Biochemist: The target is a conserved domain protein from Enterobacterales: MKLIYCKFFKKKMPQLESQPFPGKLGKRIFYEISKEAWNFWIVQQTILINEKNIDVSSKENREFLMKKMEDFFFLK

The starting antibody Fv, numbered sequentially along each chain, is: VH: QVQLVQSGAEVKKPGASVKVSCKAFGYTFTDHDIHWVRQAPGQGLEWVGWIDPKYDDTRYAQKFQGRVTMTRDTSISTAYMELSRLRSDDTAVYYCARDEDDEYYSSLEYWGQGTMVTVSS VL: DIQMTQSPSSVSASVGDRVTIACQASQSVYSYLNWYQQRPGKAPQLLIYKADELASGVPSRFSGSGSGTDFTLTINSLQPEDFATYYCQQTWMTVWTFGGGTKLEIK

The predicted pose of the binder on its target:
């Protein structure tokens, strides 16, 4: 089990098994966000999708969710 | 100007190994993954794998697991692909290509010129 | 691994024709689908990015559509330089895969 310094929880925690999605953000999350922080975001994303009735097949909506995810993990 | 320059053609016997180089110009080498894609004569494109030069992390297509090793030397901005235990069906042009990433999506916009590897007895 | 199936494997067409090429993924790749053009003896060139966005310098007669598992490349009013092989490619998974290719030949 690999440990990384999780920037969300600010301590060493287990890393994700693999990069969760393509691109620069997906790579940053793989190396800087723990598995536990990722799982916490997944819960928040589900709530957001249901509250706003988001169609995740839409490219624009997926990009909106990814921006929200970035803010969730890294916004100070 | 972004450019990828590959090493020259190779002729190898079955059972040997080949190491192809890909030197990058015109950008910060560690900011982009390098992918390797091969194409046998008259055939389609086949993805071999990628290397992240910043973290020295790799992923390989299942077909090549155990036979391919991708490395890099960041001091000379060069990526390498080594394929071992060569057989005749490894005869192909081997391309390196730079991963073009935005925040959420990836593609292969910049390609090397290709390196012909011929495996024959 | 995600399997990418292109159809047809080849097509004959004339200058000025409209051609469509299909690509089907074995599971959803959402919009993580690129198209490449390869002319004989040349390295591939990126044509379509994000399923439907033209790469820099690509003429507007090219268009891409689809999401999920079914994707289409369309070439309106074929030009002589469009006779090439076209490949789709998914980038959703960390292991990337190409379609088998579609060769576009002059009739």
């Amino acid at each position: 089990m690999k440990l990384i310094y999780c920037k969300f929880f600010k301590k060493k925690m287990p890393q994700l098994e693999s990069q969760p999605f393509p691109g620069k953000l997906g790579k940053r999350i793989f190396y800087e966000i723990s598995k536990e922080a990722w799982n916490f975001w997944i819960v928040q994303q589900t709530i957001l999708i249901n509250e706003k009735n988001i169609d995740v097949s839409s490219k624009e909506n997926r990009e909106f969710l990814m921006k929200k995810m970035e803010d969730f993990f890294f916004l100070k | 100007q972004v450019q990828l320059v590959q090493s020259g053609a190779e002729v190898k016997k079955p059972g040997a190994s080949v190491k192809v180089s890909c030197k990058a110009f015109g950008y910060t080498f560690t900011d982009h993954d390098i992918h390797w894609v091969r194409q046998a004569p008259g055939q389609g494109l086949e993805w071999v794998g990628w290397i992240d030069p910043k973290y020295d992390d790799t992923r390989y297509a299942q077909k090549f697991q155990g036979r391919v090793t991708m490395t890099r030397d960041t001091s000379i901005s060069t990526a390498y692909m080594e394929l071992s235990r060569l057989r005749s069906d490894d005869t192909a042009v081997y391309y390196c290509a730079r991963d073009e990433d935005d925040e959420y999506y990836s593609s292969l916009e910049y390609w090397g010129q290709g390196t012909m590897v011929t495996v024959s007895s | 691994d995600i399997q990418m199936t292109q159809s047809p494997s080849s097509v004959s067409a004339s200058v000025g024709d409209r051609v469509t090429i299909a690509c089907q993924a074995s599971q959803s790749v959402y919009s993580y689908l690129n198209w490449y053009q390869q002319r004989p003896g040349k390295a591939p060139q990126l044509l379509i990015y994000k399923a439907d966005e033209l790469a820099s310098g690509v003429p507007s007669r090219f268009s891409g559509s689809g999401s999920g598992t079914d994707f289409t490349l369309t070439i309106n009013s074929l030009q002589p330089e469009d006779f090439a092989t076209y490949y789709c490619q998914q980038t959703w998974m960390t292991v990337w895969t190409f379609g088998g290719g579609t060769k576009l030949e002059i009739k």

Structural biologist: All structures and binding outcomes here are predictions, with no experiments behind them.

Biochemist: Would heavy Tyr104→Asp/light Ser31→Gly/light Glu53→Gln strengthen binding?

Structural biologist: No, predicted binding weakens, so the start remains our reference, the design to beat. Neither is placed reliably on the target, so contacts cannot explain the difference.

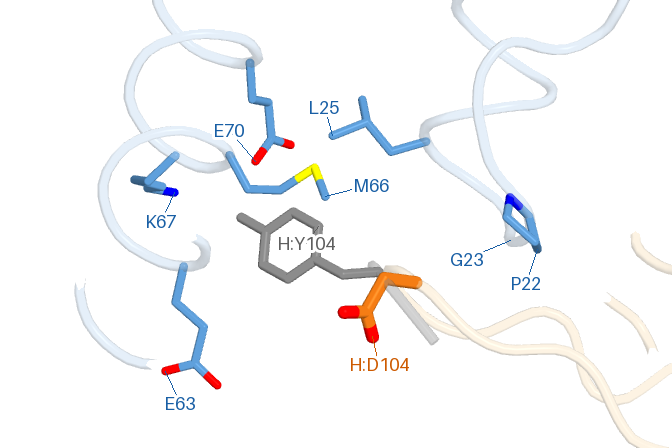
Heavy Tyr104→Asp, with the old side chain gray, the new one orange, and target residues including Leu25, Glu63 and Met66 blue. Dashes in these pictures mark polar contacts in a single prediction; the text follows the consensus of the predictions, so the two can differ.

Biochemist: Is heavy Tyr55→Gln/heavy Asp57→Lys/light Trp92→Tyr worth pursuing?

Structural biologist: No, it is predicted to bind worse. It removes one aromatic ring, reverses a charge and shrinks another aromatic, but the docking stays too uncertain to say which matters.

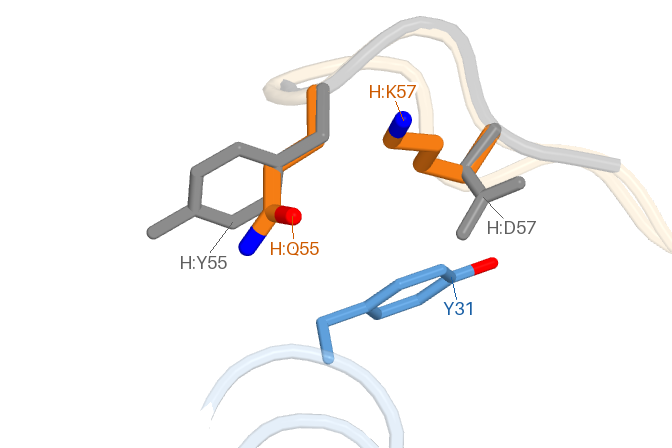
Heavy Asp57→Lys/Tyr55→Gln near target Tyr31, with the old binder laid onto the new pose.

Biochemist: Can light Thr94→Asp out-bind the reference?

Structural biologist: Yes, in the model it can, and it becomes the reference. The antibody now settles into a defined position, with this CDR-L3 aspartate grazing target Ser18 and Gln19. Such faint contact hardly explains the gain.

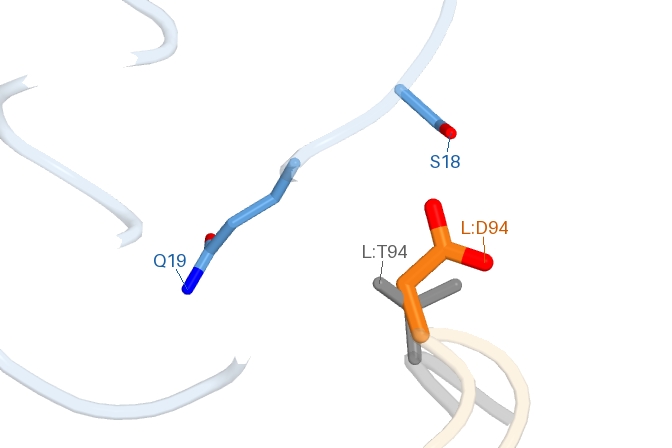
Light Thr94→Asp beside target Ser18 and Gln19.

Biochemist: Is the antibody a worse binder after heavy Glu103→Met?

Structural biologist: Yes, it is expected to be. In CDR-H3, the glutamate forms backbone-to-backbone hydrogen bonds with target Lys24 and Leu25 and rests against that leucine. Methionine removes a like charge near target Glu70, yet the docking becomes uncertain, so easing that repulsion apparently isn't enough.

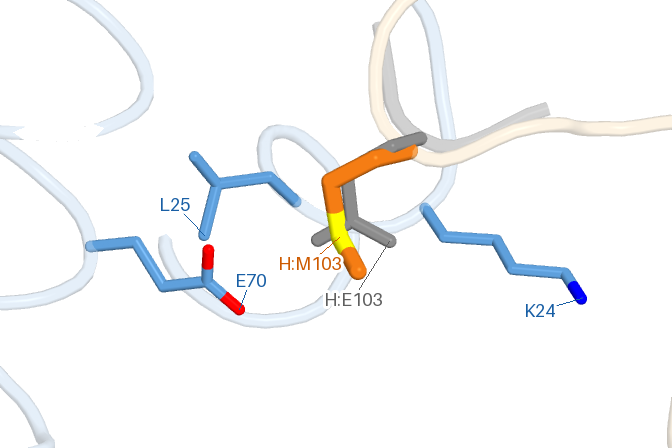
Heavy Glu103→Met with target Lys24, Leu25 and Glu70.

Biochemist: Would binding be better or worse after heavy Tyr55→Phe/Asp57→Val/Glu103→Leu?

Structural biologist: Far worse, by prediction, with no dependable placement. In CDR-H2, heavy Tyr55 lies against target Tyr31 while heavy Asp57 hydrogen-bonds to it. Valine's side chain cannot make that bond, though replacing heavy Glu103 may also contribute.

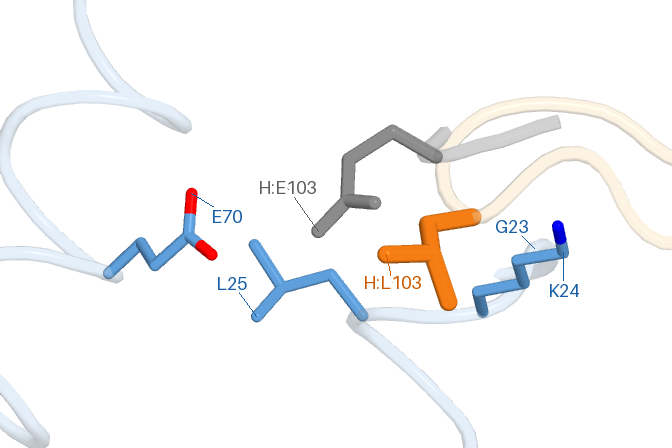
Heavy Glu103→Leu laid onto the earlier pose, near target Gly23, Lys24, Leu25 and Glu70.

Biochemist: If the antibody carried light Met93→Asn, would it bind more strongly?

Structural biologist: No, modelled binding weakens and the pose becomes unreliable. This CDR-L3 methionine has no lasting contact with the target, so the contacts offer no explanation.

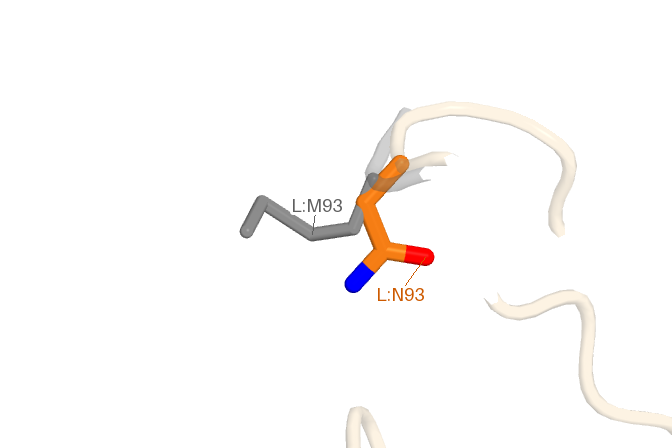
Light Met93→Asn, with no target residue close enough to draw.

Biochemist: Is heavy Tyr104→Phe/light Lys50→Gln/light Asp94→Ser worth taking forward?

Structural biologist: No, predicted binding is worse and the placement doubtful. Heavy Tyr104 nestles against target Leu25, Glu63 and Met66, while light Lys50 only brushes target Lys59. The design also gives up the helpful light Asp94, so the missing tyrosine hydroxyl cannot be singled out.

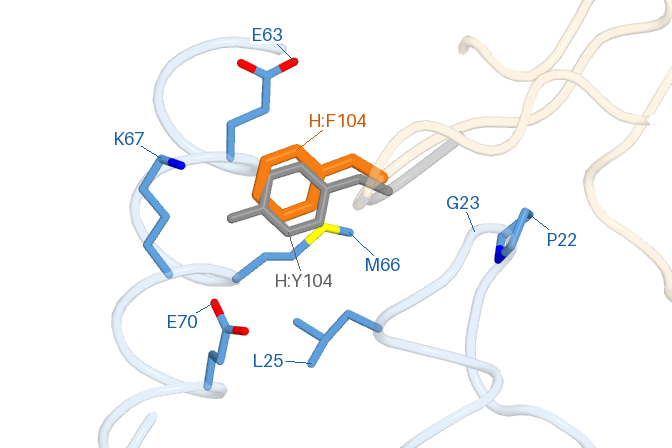
Heavy Tyr104→Phe among target residues including Leu25, Glu63 and Met66.

Biochemist: Can light Tyr30→Phe beat the reference?

Structural biologist: No, it falls short in the prediction. This CDR-L1 ring leans on target Arg62. Phenylalanine keeps the ring, so that contact doesn't explain why the docking turns uncertain.

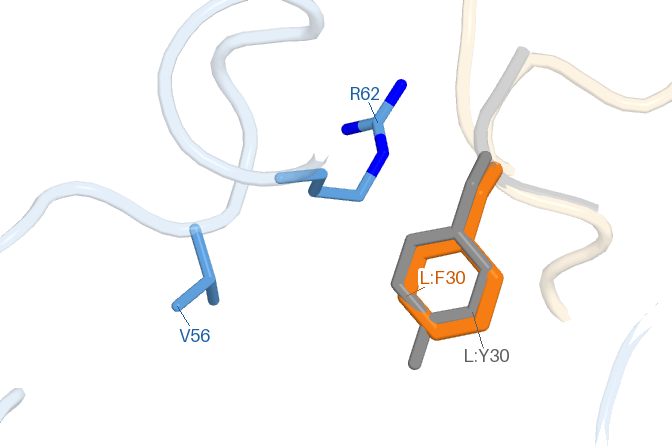
Light Tyr30→Phe beside target Val56 and Arg62.

Biochemist: Does heavy Asp33→Trp/heavy Asp57→Trp/heavy Tyr104→Leu/light Ser31→Gln make a worse binder?

Structural biologist: Yes, far worse as modelled, with no trustworthy pose. In the reference, heavy Asp33 forms a salt bridge with target Lys27, heavy Asp57 hydrogen-bonds to target Tyr31, and light Ser31 to target Arg62. Bulkier residues plausibly disrupt these polar contacts, while leucine removes the packing ring of heavy Tyr104.

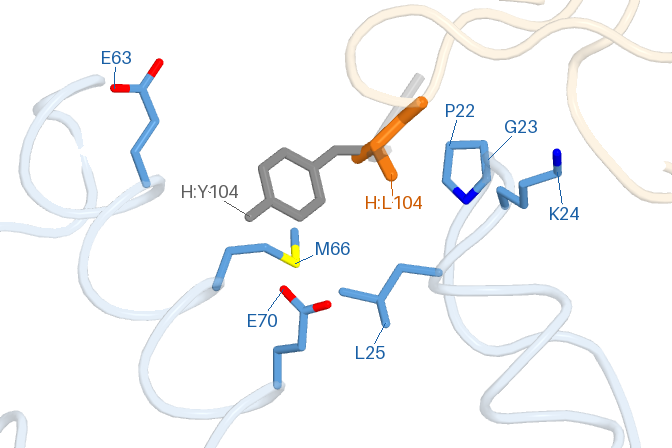
Heavy Tyr104→Leu with target residues including Leu25, Glu63 and Met66.

Biochemist: Better or worse with heavy Asp99→Glu/heavy Ser107→Trp/light Glu53→Asp?

Structural biologist: Far better in the prediction, and all three substitutions enter the reference. In CDR-L2, light Glu53 only skimmed target Lys59, whereas the shorter aspartate forms a salt bridge with it. Neither heavy position contacts the target steadily, before or after. Light Asp94 gains packing against target Ser18, while light Ser31 loses its bond to target Arg62 and light Trp92 leaves target Pro22. The bridge is a plausible contributor, but its effect isn't isolated.

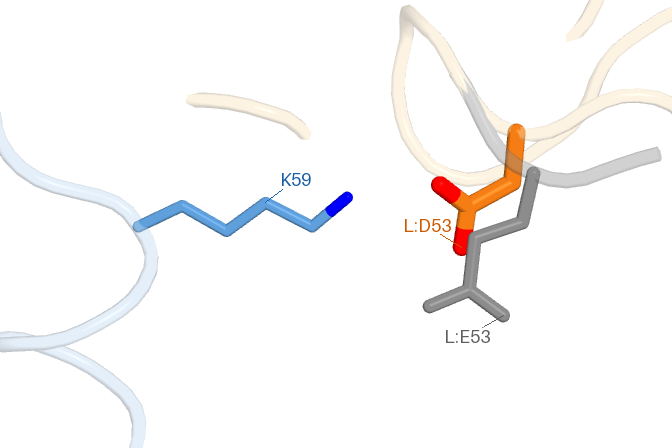
Light Glu53→Asp beside target Lys59.

Biochemist: Would heavy Asp101→Thr/Glu103→Arg/Tyr104→Arg/Ser106→Tyr tighten binding?

Structural biologist: No, computed binding weakens greatly and the placement becomes unclear. These CDR-H3 residues hold the target's Gly23 to Leu25 stretch, with heavy Asp101 against the glycine and heavy Ser106 hydrogen-bonded to its backbone. The added bulk and positive charge probably disturb that fit.

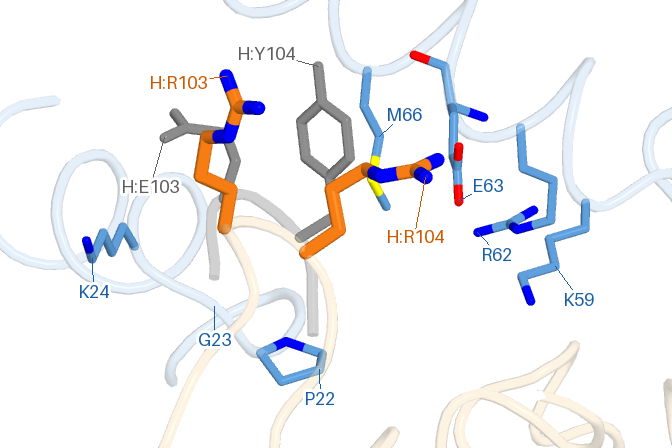
Heavy Tyr104→Arg/Glu103→Arg laid onto the earlier pose, with target residues including Lys24, Arg62 and Glu63.

Biochemist: Is heavy Tyr105→Glu worth pursuing?

Structural biologist: No, it is predicted to bind far worse. The tyrosine both packs against and hydrogen-bonds to target Glu63, whereas glutamate merely grazes target Pro22 and Gly23. Among other shifts, heavy Tyr104 also loses touch with target Glu63. An acid seems a poor substitute for an aromatic hydrogen-bond donor facing another acid.

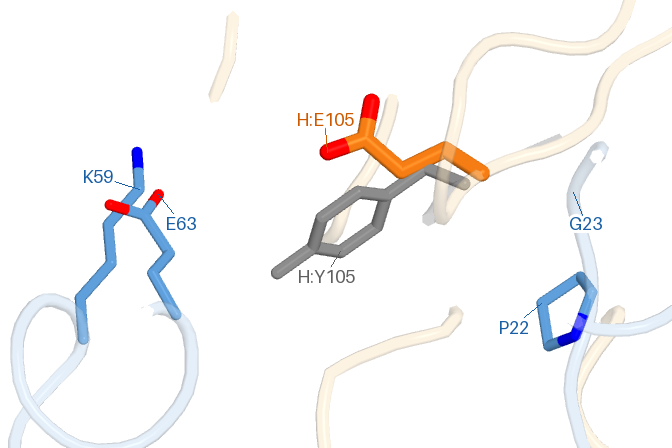
Heavy Tyr105→Glu with target Pro22, Gly23, Lys59 and Glu63.

Biochemist: Can heavy Tyr55→Arg/heavy Ser106→Asn/light Tyr32→Trp/light Asp53→Asn out-bind the reference?

Structural biologist: No, it falls far short in the model and finds no reliable position. Neutralizing light Asp53 rules out its salt bridge to target Lys59. Light Tyr32 rests on target Pro22 and heavy Ser106 bonds to target Gly23, so larger replacements may also crowd that loop.

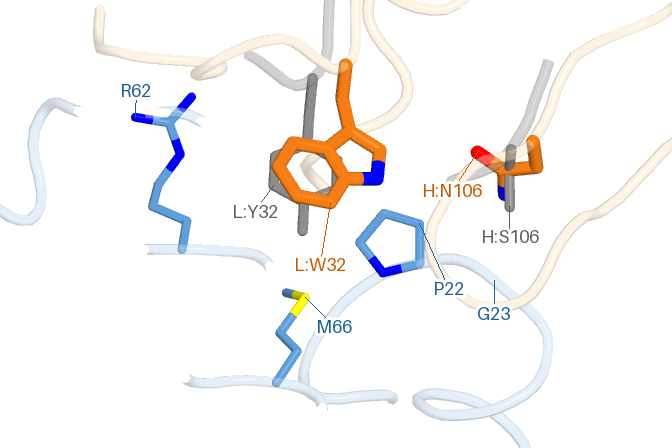
Light Tyr32→Trp/heavy Ser106→Asn near target Pro22, Gly23, Arg62 and Met66.

Biochemist: Is binding worse after heavy Tyr55→Gly/heavy Asp57→Asn/heavy Arg59→Tyr/light Thr91→Asp?

Structural biologist: Yes, predicted binding drops. Glycine loses the packing against target Tyr31, although heavy Asn57 still hydrogen-bonds to it and now meets target Phe30 instead of bridging to target Lys2. Heavy Tyr59 lacks arginine's bond to the backbone of target Glu17, and light position 91 just brushes target Pro22 either way. The losses apparently outweigh new salt bridges to target Lys27.

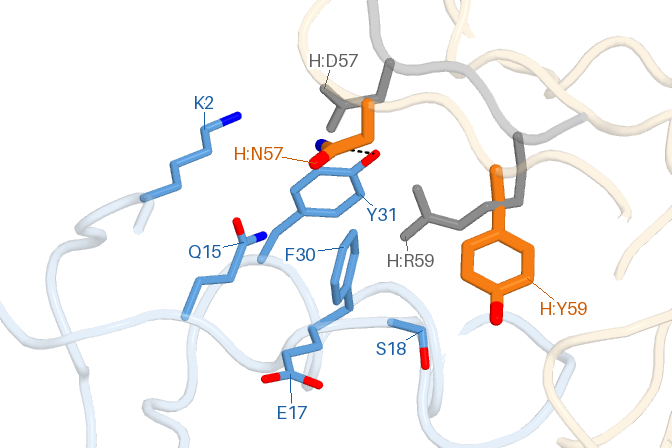
Heavy Asp57→Asn/Arg59→Tyr with target residues including Glu17, Phe30 and Tyr31.

Biochemist: Would heavy Asp33→Asn bind better or worse?

Structural biologist: Better, as computed, and it joins the reference. This CDR-H1 residue trades its salt bridge with target Lys27 for a hydrogen bond, and heavy Asp57 loses its bridge to target Lys2. Those changes don't explain a gain, but perhaps a neutral amide eases repulsion among the antibody's acids around target Lys27.

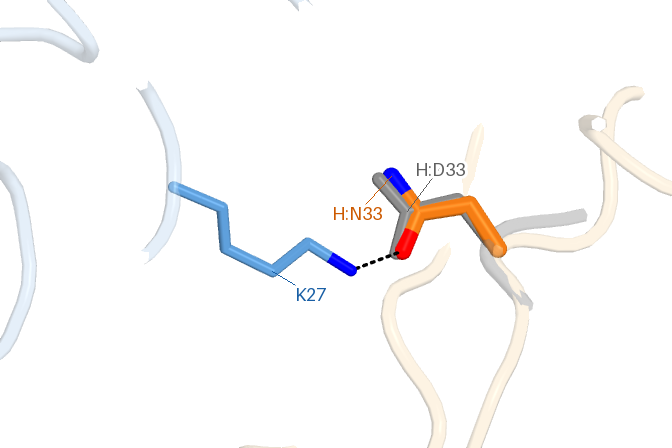
Heavy Asp33→Asn beside target Lys27.

Biochemist: Would heavy Tyr55→Asn/heavy Asp101→Glu/heavy Tyr104→Lys/light Tyr30→Trp strengthen binding?

Structural biologist: No, expected binding is much weaker and the docking uncertain. All four positions provide packing in the reference. Lysine may sit poorly against the greasy target Leu25 and Met66, and asparagine offers target Tyr31 no ring, but the effects cannot be separated.

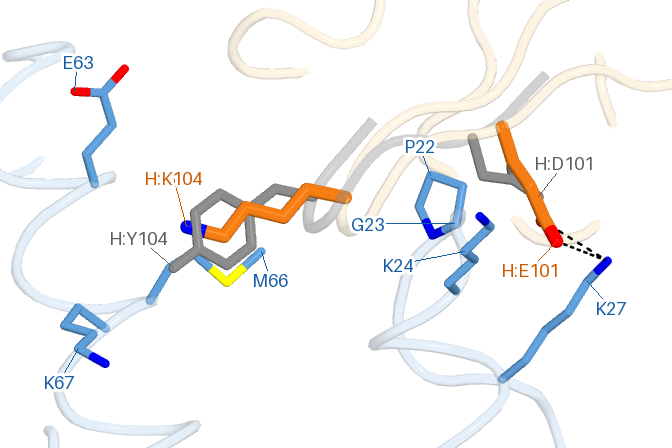
Heavy Tyr104→Lys/Asp101→Glu with target residues including Gly23, Lys27, Glu63 and Met66.

Biochemist: Is heavy Tyr55→His/heavy Asp57→Thr/light Tyr30→Phe/light Leu33→Val worth pursuing?

Structural biologist: Yes, it is predicted to bind better and becomes the reference. Histidine keeps a ring against target Tyr31, and threonine keeps the hydrogen bond to it, though not aspartate's packing. Light Phe30 still leans on target Arg62, and light position 33 remains out of steady contact. Heavy Glu99 and Asp101 now form salt bridges with target Lys27, taking over from heavy Asn33 and Asp52, and light Asp94 hydrogen-bonds to the backbone of target Gln19. That rearrangement may underlie the gain. Light Tyr30→Phe fared worse alone, so either its context matters or its companions compensate.

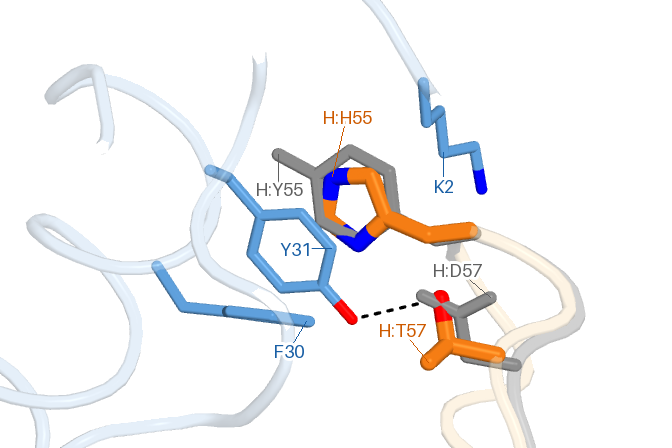
Heavy Asp57→Thr/Tyr55→His near target Lys2, Phe30 and Tyr31.

Biochemist: Which design is best overall?

Structural biologist: That one, with far better predicted binding than the start. It carries heavy Asp33→Asn/Tyr55→His/Asp57→Thr/Asp99→Glu/Ser107→Trp and light Tyr30→Phe/Leu33→Val/Glu53→Asp/Thr94→Asp: VH: QVQLVQSGAEVKKPGASVKVSCKAFGYTFTDHNIHWVRQAPGQGLEWVGWIDPKHDTTRYAQKFQGRVTMTRDTSISTAYMELSRLRSDDTAVYYCAREEDDEYYSWLEYWGQGTMVTVSS VL: DIQMTQSPSSVSASVGDRVTIACQASQSVFSYVNWYQQRPGKAPQLLIYKADDLASGVPSRFSGSGSGTDFTLTINSLQPEDFATYYCQQTWMDVWTFGGGTKLEIK

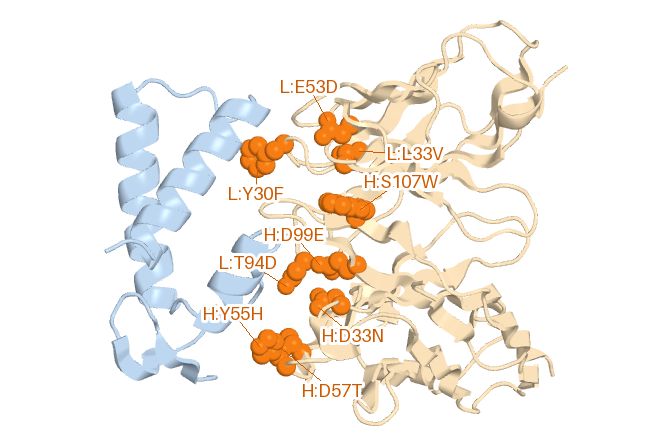
The final complex, with the target pale blue, the binder pale orange and side chains that differ from the start as orange spheres.

Biochemist: What does this target want from a binder?

Structural biologist: The predictions favor acids facing its lysines: heavy Glu99 and Asp101 at target Lys27, and light Asp52 and Asp53 at target Lys59. They also prefer aspartate at light 94, but neutral asparagine at heavy 33.

They favor rings for packing: heavy Tyr104 on target Leu25 and Met66, heavy Tyr105 on target Glu63, light Tyr32 on target Pro22, and light Phe30 and Trp92 on target Arg62. Target Tyr31 suits a ring at heavy 55 and a small hydrogen-bonding side chain at heavy 57. Heavy Arg59, Asp102, Glu103 and Ser106 hold the target's backbone.

They argue against an acid at heavy 105, greasy replacements for heavy Glu103, and asparagine at light 93. Replacing heavy Tyr104 or enlarging heavy Ser106 also looks unfavorable, though that evidence comes only from combined substitutions.